The binder covers a patch of a Salmonella enterica fimbrial subunit made of β-strands and adjoining loops, where hydrophobic, small polar and acidic residues lie close together. No binding was measured, and all structures and outcomes here are computed predictions.

Target sequence: MTLQDEFASLFTAAGQTAGDKDFTIELENCDANVYSSVQARFEGTLDGTDATILKNEDDAENIGVQILDKSSTPMTFNDLQAWSAAVALTEGVTELSMPFTARYISTAVPVKSGTVDATATFYLQYN

Starting nanobody (VHH) sequence: EVQLVESGGGLVQAGGSLRLSCAASGSTFGLYATRWYRQAPGKQRELVASINSKGKLTYVDSVKGRFTISRDNAENTLYLQMNSLKPEDTAVYYCWDSDGGIVTLLYWGQGTQVTVSS

A model of the two together, with the target as the first chain:
Amino acid sequence: MTLQDEFASLFTAAGQTAGDKDFTIELENCDANVYSSVQARFEGTLDGTDATILKNEDDAENIGVQILDKSSTPMTFNDLQAWSAAVALTEGVTELSMPFTARYISTAVPVKSGTVDATATFYLQYN
Amino acid sequence: EVQLVESGGGLVQAGGSLRLSCAASGSTFGLYATRWYRQAPGKQRELVASINSKGKLTYVDSVKGRFTISRDNAENTLYLQMNSLKPEDTAVYYCWDSDGGIVTLLYWGQGTQVTVSS
Repeated sequence: MTLQDEFASLFTAAGQTAGDKDFTIELENCDANVYSSVQARFEGTLDGTDATILKNEDDAENIGVQILDKSSTPMTFNDLQAWSAAVALTEGVTELSMPFTARYISTAVPVKSGTVDATATFYLQYN
Repeated sequence: EVQLVESGGGLVQAGGSLRLSCAASGSTFGLYATRWYRQAPGKQRELVASINSKGKLTYVDSVKGRFTISRDNAENTLYLQMNSLKPEDTAVYYCWDSDGGIVTLLYWGQGTQVTVSS
């Protein structure tokens, strides 16, 4: 994902967010007769000491990535207790899309334009 | 979607060489960033080498001068040439090809094992 110069210049301090983009984790073969909801937690390489910020692994600088759950809550990475908001499994459903949002967050200024890309591993909990 | 298969790992003596390959299927190979990661026992996954969409090469400091990432778009293949291998290079190596999104979700289980004996 390319962060353009015009957008990079909008960050004037650390901790500012922009560039929200939705994504999903797609689940198949769900059994709503056994479970009523699903949650996710994430692991990844952090930008620094803030456990909500993934390191950018491409060439834009002073910018990190956050993941938000469906309640717009930033995920805490690498925390076994930090489960996303639960997504209900409706009776008769065998497939489920779990909605999330990725966004940029500045870690310092000036933000340098370039490509932004981060990686994460996820784990599921059925309830 | 792109499907990636890593190969070329194995057991090698320190100072030796291996070439890892990552064969891709799908239409997006080479349009965005491509990368190699590794995960050593008891450690977090780390980026080893990357080629961005503009062809810029990046390496983690511990492999600079020893490893070379390359991409053959005609063969849909990503390579990692590893020379002067050290025991600390022992890890499972994973390839990755961006689909143009902000976050790439990685799945556990695949990769190619590299073991460097002293």

Numbering is sequential along each chain and follows no antibody scheme. Each step mutates the running best nanobody, initially the starting design.

## Step 1: A33G+G100S+G101N

These mutations trim Ala33 in CDR1 and give Gly100 and Gly101 in CDR3 polar side chains. The original contacts are unknown, because the starting design cannot be placed reliably on the target. The predicted effect on affinity is detrimental. The variant has no dependable placement either, so contacts cannot explain the loss.

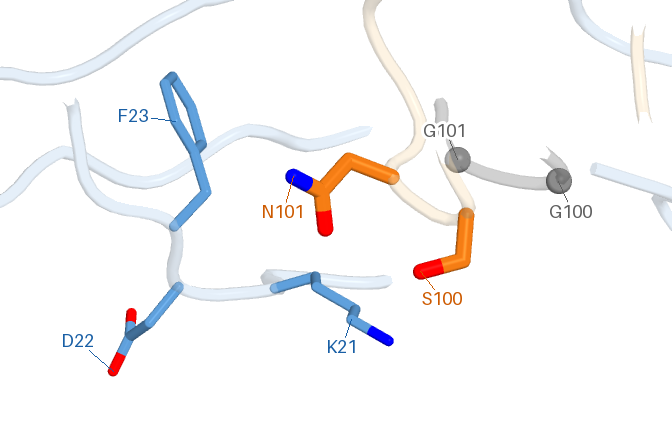
G100S and G101N near target Lys21, Asp22 and Phe23, with old side chains gray, new ones orange and target residues blue. The close-ups each come from a single predicted structure, whose polar contacts are dashed; the description keeps to bonds found in a majority of the models.

## Step 2: S53N+G101L+Y107L

Ser53 in CDR2 becomes asparagine, while Gly101 and Tyr107 in CDR3 become leucine, again with no known starting contacts. Versus the running best, this variant is predicted to bind worse. Its position remains uncertain, and the starting design stays.

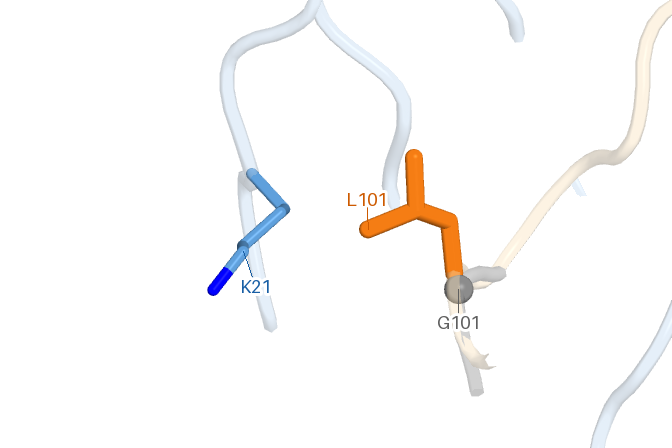
G101L near target Lys21.

## Step 3: L106W+Y107V

In CDR3, Leu106 becomes a large aromatic residue and Tyr107 a small branched one. When it comes to L106W+Y107V, modelled binding gets better, and the pair is carried forward.

The binder now takes up a defined position. Its Trp106 forms a backbone-to-backbone hydrogen bond with target Ala120 and a backbone hydrogen bond to target Thr121, while Val107 has no consistent partner. Both new residues suit β-structure and may help CDR3 pair with the target strand, though neither can be credited alone.

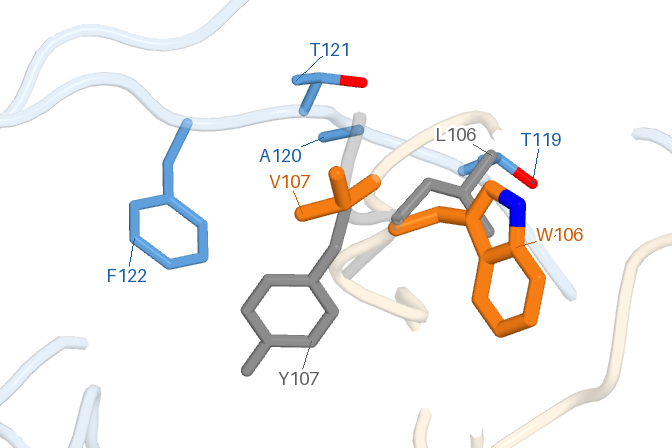
L106W+Y107V beside target Thr119, Ala120, Thr121 and Phe122.

## Step 4: W106E

Glutamate replaces Trp106, whose backbone bonds to target Ala120 and Thr121. W106E greatly weakens predicted binding, and tryptophan is retained. The model can no longer place the binder with confidence. Although these bonds use the main chain, the side chain appears to matter, perhaps by holding CDR3 in a shape that can pair.

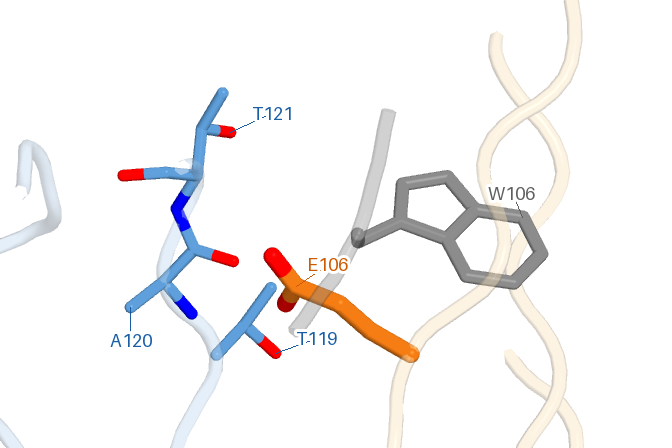
W106E laid onto the earlier pose, beside target Thr119, Ala120 and Thr121.

## Step 5: G101S

Serine replaces Gly101, which only grazes target Met1, Val116 and Asp117. The G101S mutant is expected to bind about as well as the running best, and it is not adopted.

Ser101 grazes the same residues. Elsewhere, binder Arg35 loses its packing on target Asp117 and its hydrogen bond to that residue's backbone, and binder Lys56 loses a salt bridge with target Asp59. These losses carry no evident net cost.

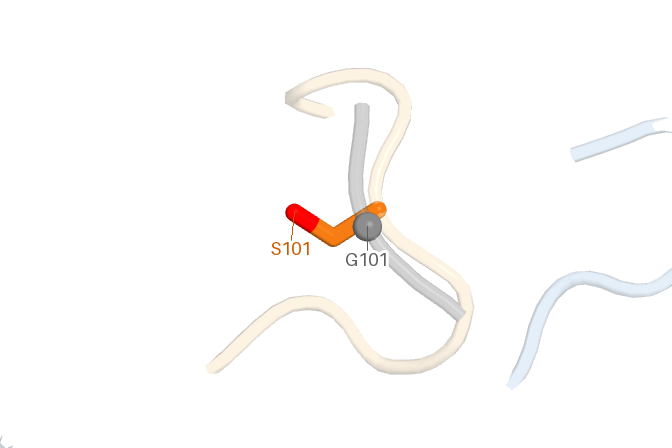
G101S, with no target residue close enough to be drawn.

## Step 6: R35G+G100Y

Arg35 in CDR1 forms salt bridges with target Glu57, Asp58 and Asp117, whereas Gly100 just brushes target Met1. What R35G+G100Y does to predicted binding is weaken it sharply, and the pair is dropped. No reliable complex emerges. Removing a positive charge from an acidic cluster is a plausible cause, but the bulky tyrosine could also disturb CDR3.

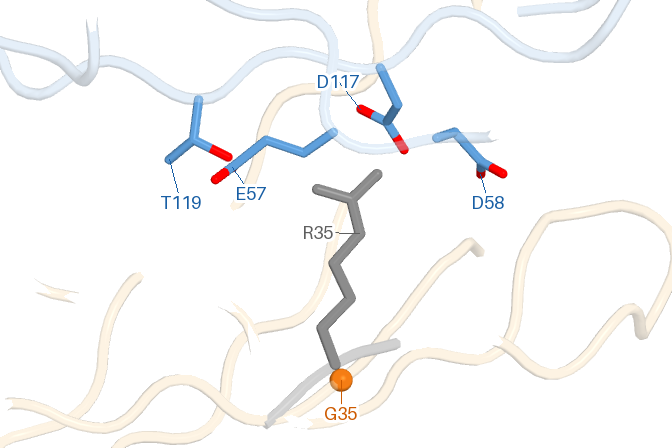
R35G laid onto the earlier pose, with target Glu57, Asp58, Asp117 and Thr119.

## Step 7: L105I

Leu105 in CDR3, which rests against target Phe23, Ile25, Phe42 and Phe122, becomes its isomer isoleucine. The computed effect on affinity is beneficial, and L105I joins the running best.

Ile105 keeps the phenylalanine contacts but leaves target Ile25. Binder Val107 now meets target Phe122, and binder Trp108 exchanges a hydrogen bond to target Thr121 for packing. The β-branched side chain may favor an extended backbone and so seat its neighbors better.

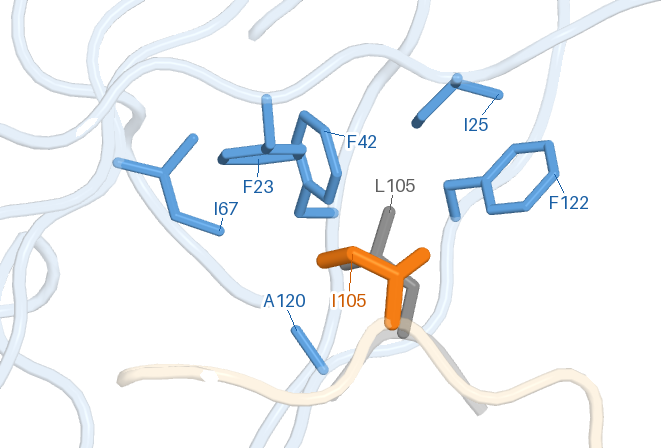
L105I among target Phe23, Ile25, Phe42, Ile67 and Phe122.

## Step 8: A33G+N52L+W96N

Binder Ala33 and Asn52 lightly touch target Asp117 and Asp58, respectively. Trp96 in CDR3 lies against target Asp117 and Thr119 and hydrogen-bonds to the latter. Versus the running best, A33G+N52L+W96N is predicted to bind far better, and all three mutations are kept.

Gly33 remains a marginal contact, Leu52 packs against target Asp58, and Asn96 preserves the bond to target Thr119 with much less bulk. Binder Ser53 gains hydrogen bonds to target Asp58 and Thr115. Smaller residues at 33 and 96 may let CDR2 settle closer, but the individual contributions are unresolved.

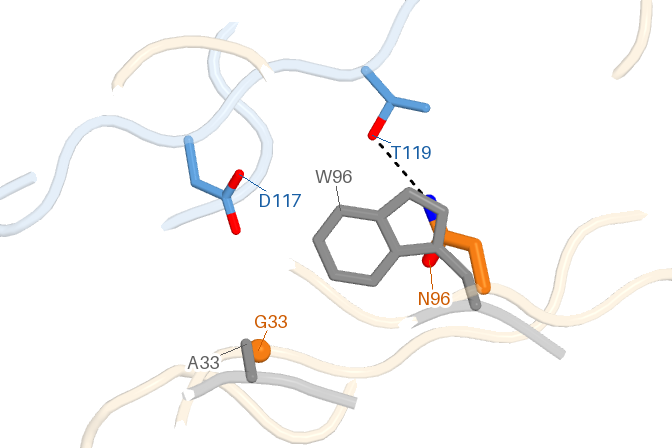
W96N and A33G near target Asp117 and Thr119.

## Step 9: F29L+S53L

Leucine replaces both Phe29 in CDR1, which has no lasting target contact, and Ser53, which bonds to target Asp58 and Thr115. With F29L+S53L, modelled binding gets much worse, and the running best stands. The binder's placement becomes uncertain. Loss of the serine hydroxyl may contribute, as may loss of internal support for CDR1 from the phenylalanine.

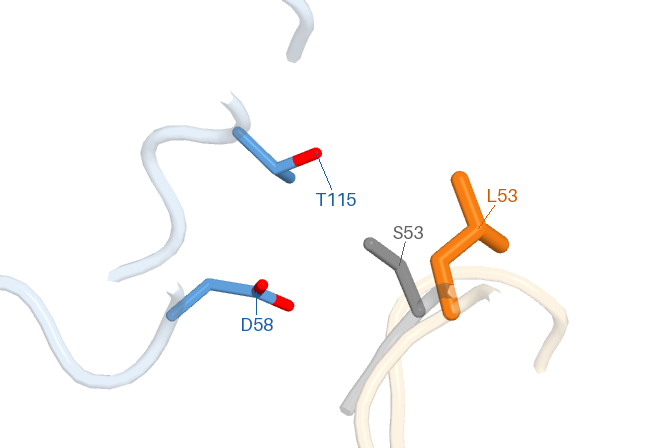
S53L laid onto the earlier pose, with target Asp58 and Thr115.

## Step 10: L52V+K54R

Two conservative mutations alter CDR2, where Leu52 leans on target Asp58 and Lys54 forms a salt bridge with target Asp59. L52V+K54R severely weakens computed binding and is discarded. The variant has no trustworthy position. Since hydrophobic character and charge are preserved, side-chain length or shape probably matters at one or both sites.

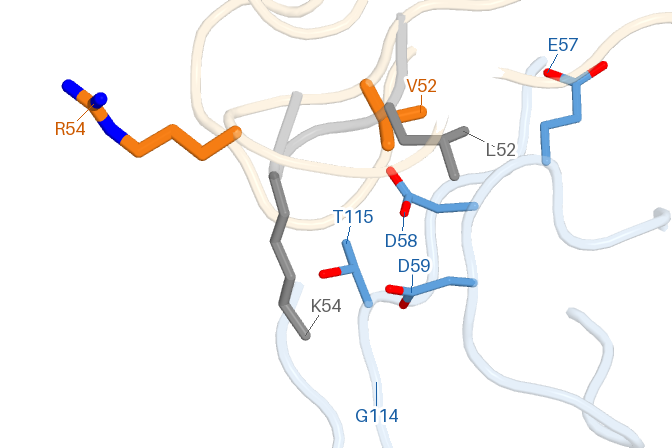
L52V+K54R laid onto the earlier pose, near target Glu57, Asp58, Asp59 and Thr115.

## Step 11: L52Y+I105W

Large aromatics replace Leu52, which contacts target Asp58, and Ile105, which now sits against target Phe23 and Phe122. The mutant is expected to bind far less avidly than the running best and is set aside. Its contacts cannot be assigned with confidence. Tryptophan may overfill the hydrophobic site, tyrosine may crowd the acidic loop, or both.

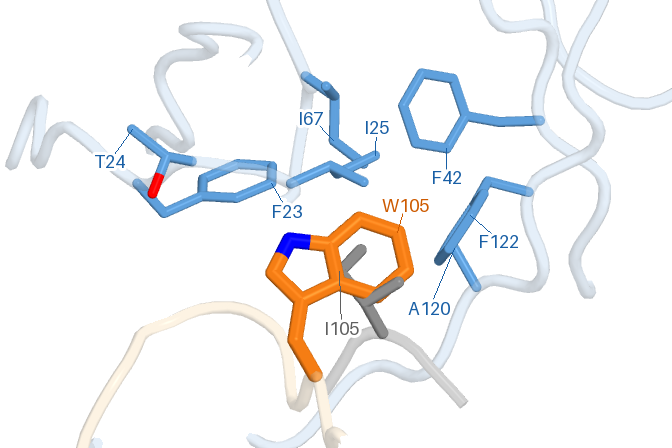
I105W among target Phe23, Ile25, Phe42, Ile67 and Phe122.

## Step 12: L52N+I105L

The same two residues, Leu52 by the target's acidic loop and Ile105 by its phenylalanines, revert to their starting identities. What this does to predicted binding is weaken it greatly, so Leu52 and Ile105 stay.

Asn52 both touches and hydrogen-bonds to target Asp58, and Leu105 reaches target Phe23, Ile25, Phe42 and Phe122. These added contacts do not explain the loss. The result agrees with the preference for isoleucine in step 7, but the share due to position 52 is unknown.

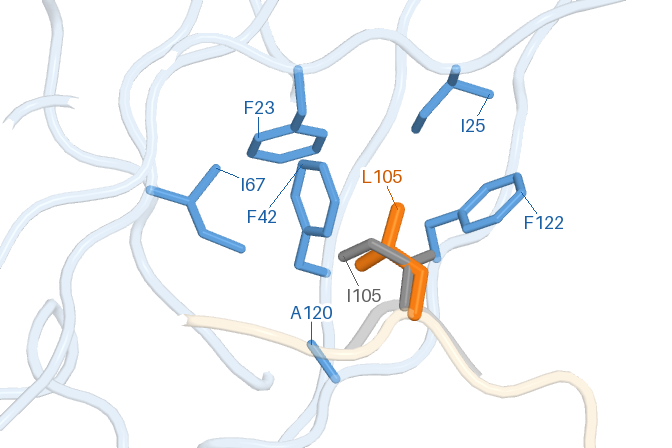
I105L among target Phe23, Ile25, Phe42, Ile67 and Phe122.

## Step 13: S98D+I102Q

In CDR3, Ser98 hydrogen-bonds to target Asp117. Binder Ile102 nestles among target Met1, Val65, Ala102 and Tyr104 and pairs its backbone with target Ala118. The predicted effect of S98D+I102Q on affinity is strongly detrimental, and neither mutation is kept.

No well-defined complex remains. Aspartate probably repels target Asp117, and glutamine would bring a polar amide into a largely nonpolar site. Either could account for the result.

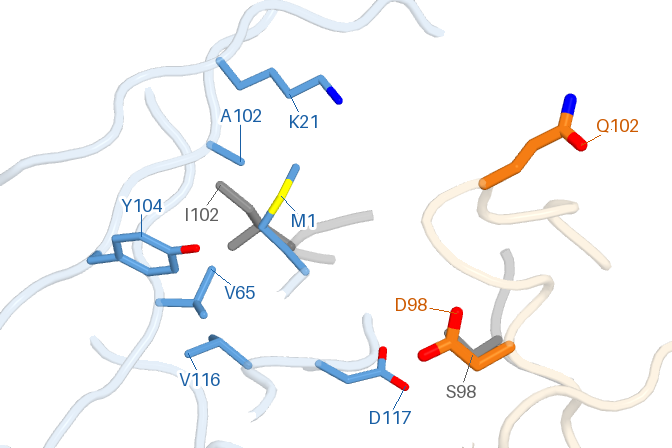
S98D+I102Q laid onto the earlier pose, with target Met1, Val65, Ala102, Tyr104 and Asp117.

## Step 14: G33Y+R35F+G101R

Binder Gly33 and Gly101, both skimming the target around Asp117, receive large side chains. Phenylalanine replaces Arg35, the salt-bridge partner of target Glu57 and Asp117. Versus the running best, the variant binds far worse in the model and is rejected.

It cannot be positioned reliably. As in step 6, losing Arg35 is a likely factor, but crowding at either former glycine is also possible.

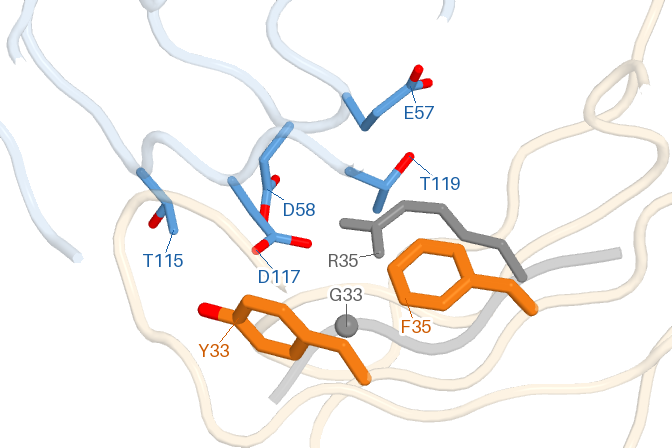
R35F and G33Y near target Glu57, Asp58, Thr115, Asp117 and Thr119.

## Step 15: S53L

Ser53, hydrogen-bonded to target Asp58 and Thr115, now changes to leucine on its own. With S53L, predicted binding gets worse, and serine remains.

Leu53 keeps the backbone bond to target Asp58 and rests on target Thr115, while binder Arg35 gains a bond to the backbone of target Glu57. These contacts apparently fail to replace the hydroxyl's hydrogen bonds. The loss is smaller than in step 9, suggesting that F29L adds to the damage there.

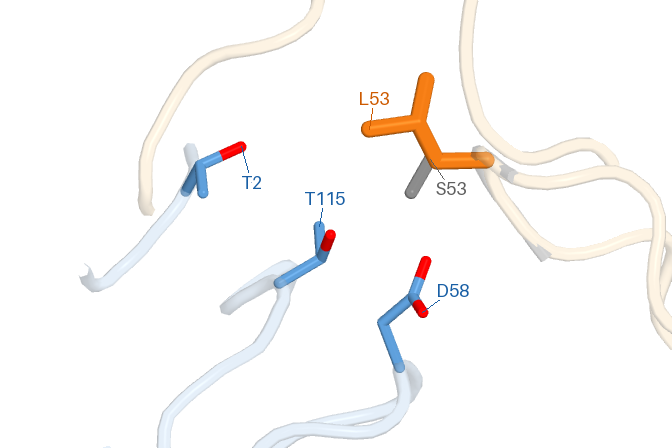
S53L near target Thr2, Asp58 and Thr115.

## Step 16: K54L

Leucine replaces Lys54, the CDR2 residue that forms a salt bridge with target Asp59. K54L greatly weakens modelled binding and is not carried forward. The binder loses its defined placement, probably because a neutral side chain cannot pair with the aspartate. Charge may not be the whole requirement, since the arginine-containing variant in step 10 also fares poorly.

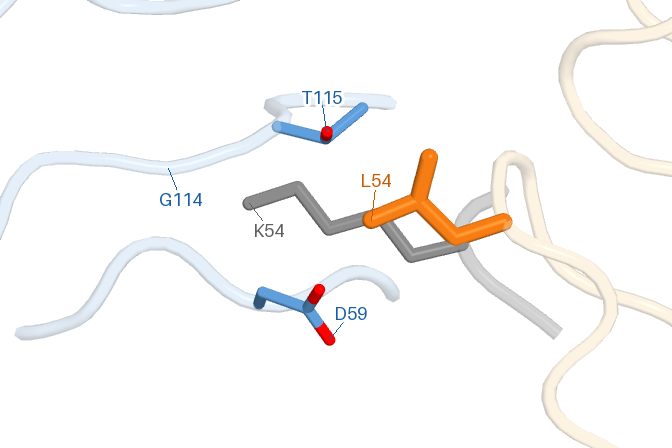
K54L laid onto the earlier pose, with target Asp59, Gly114 and Thr115.

## The resulting interface

The overall best design is that of step 8, which carries A33G+N52L+W96N+L105I+L106W+Y107V. It has a confidently modelled interface and is predicted to bind far better than the start.

Final sequence: EVQLVESGGGLVQAGGSLRLSCAASGSTFGLYGTRWYRQAPGKQRELVASILSKGKLTYVDSVKGRFTISRDNAENTLYLQMNSLKPEDTAVYYCNDSDGGIVTIWVWGQGTQVTVSS

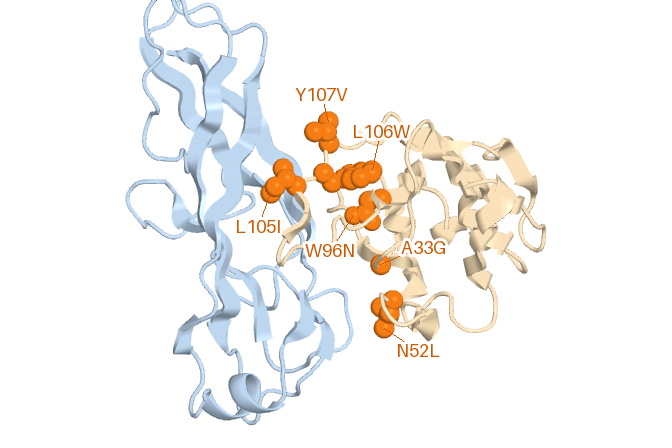
The whole final complex, with the target pale blue, the binder pale orange and side chains that differ from the start as orange spheres.

The predictions favor a CDR3 that runs alongside the target as a strand, with binder Ile102, Thr104 and Trp106 pairing with the backbone of target Ala118 and Ala120. Branched hydrophobic side chains at binder positions 102, 103, 105 and 107 cover the nonpolar surface that includes target Phe23, Val65, Ile67 and Phe122. Isoleucine is preferred over leucine at 105, and tryptophan over glutamate at 106.

The target's acidic residues call for positive charge and compact hydrogen-bonding groups. Binder Arg35 pairs with target Glu57 and Asp117, and binder Lys54 with target Asp59. Binder Tyr37, Ser53, Asn96 and Ser98 supply hydrogen bonds, while Leu52 is favored in combination with Gly33 and Asn96.

The predictions argue against leucine at binder positions 53 and 54. With less certainty, because the mutations come in groups, they also argue against removing Arg35, replacing Phe29 or Leu52, and placing large aromatics at 52 or 105, an acid at 98 or a polar side chain at 102.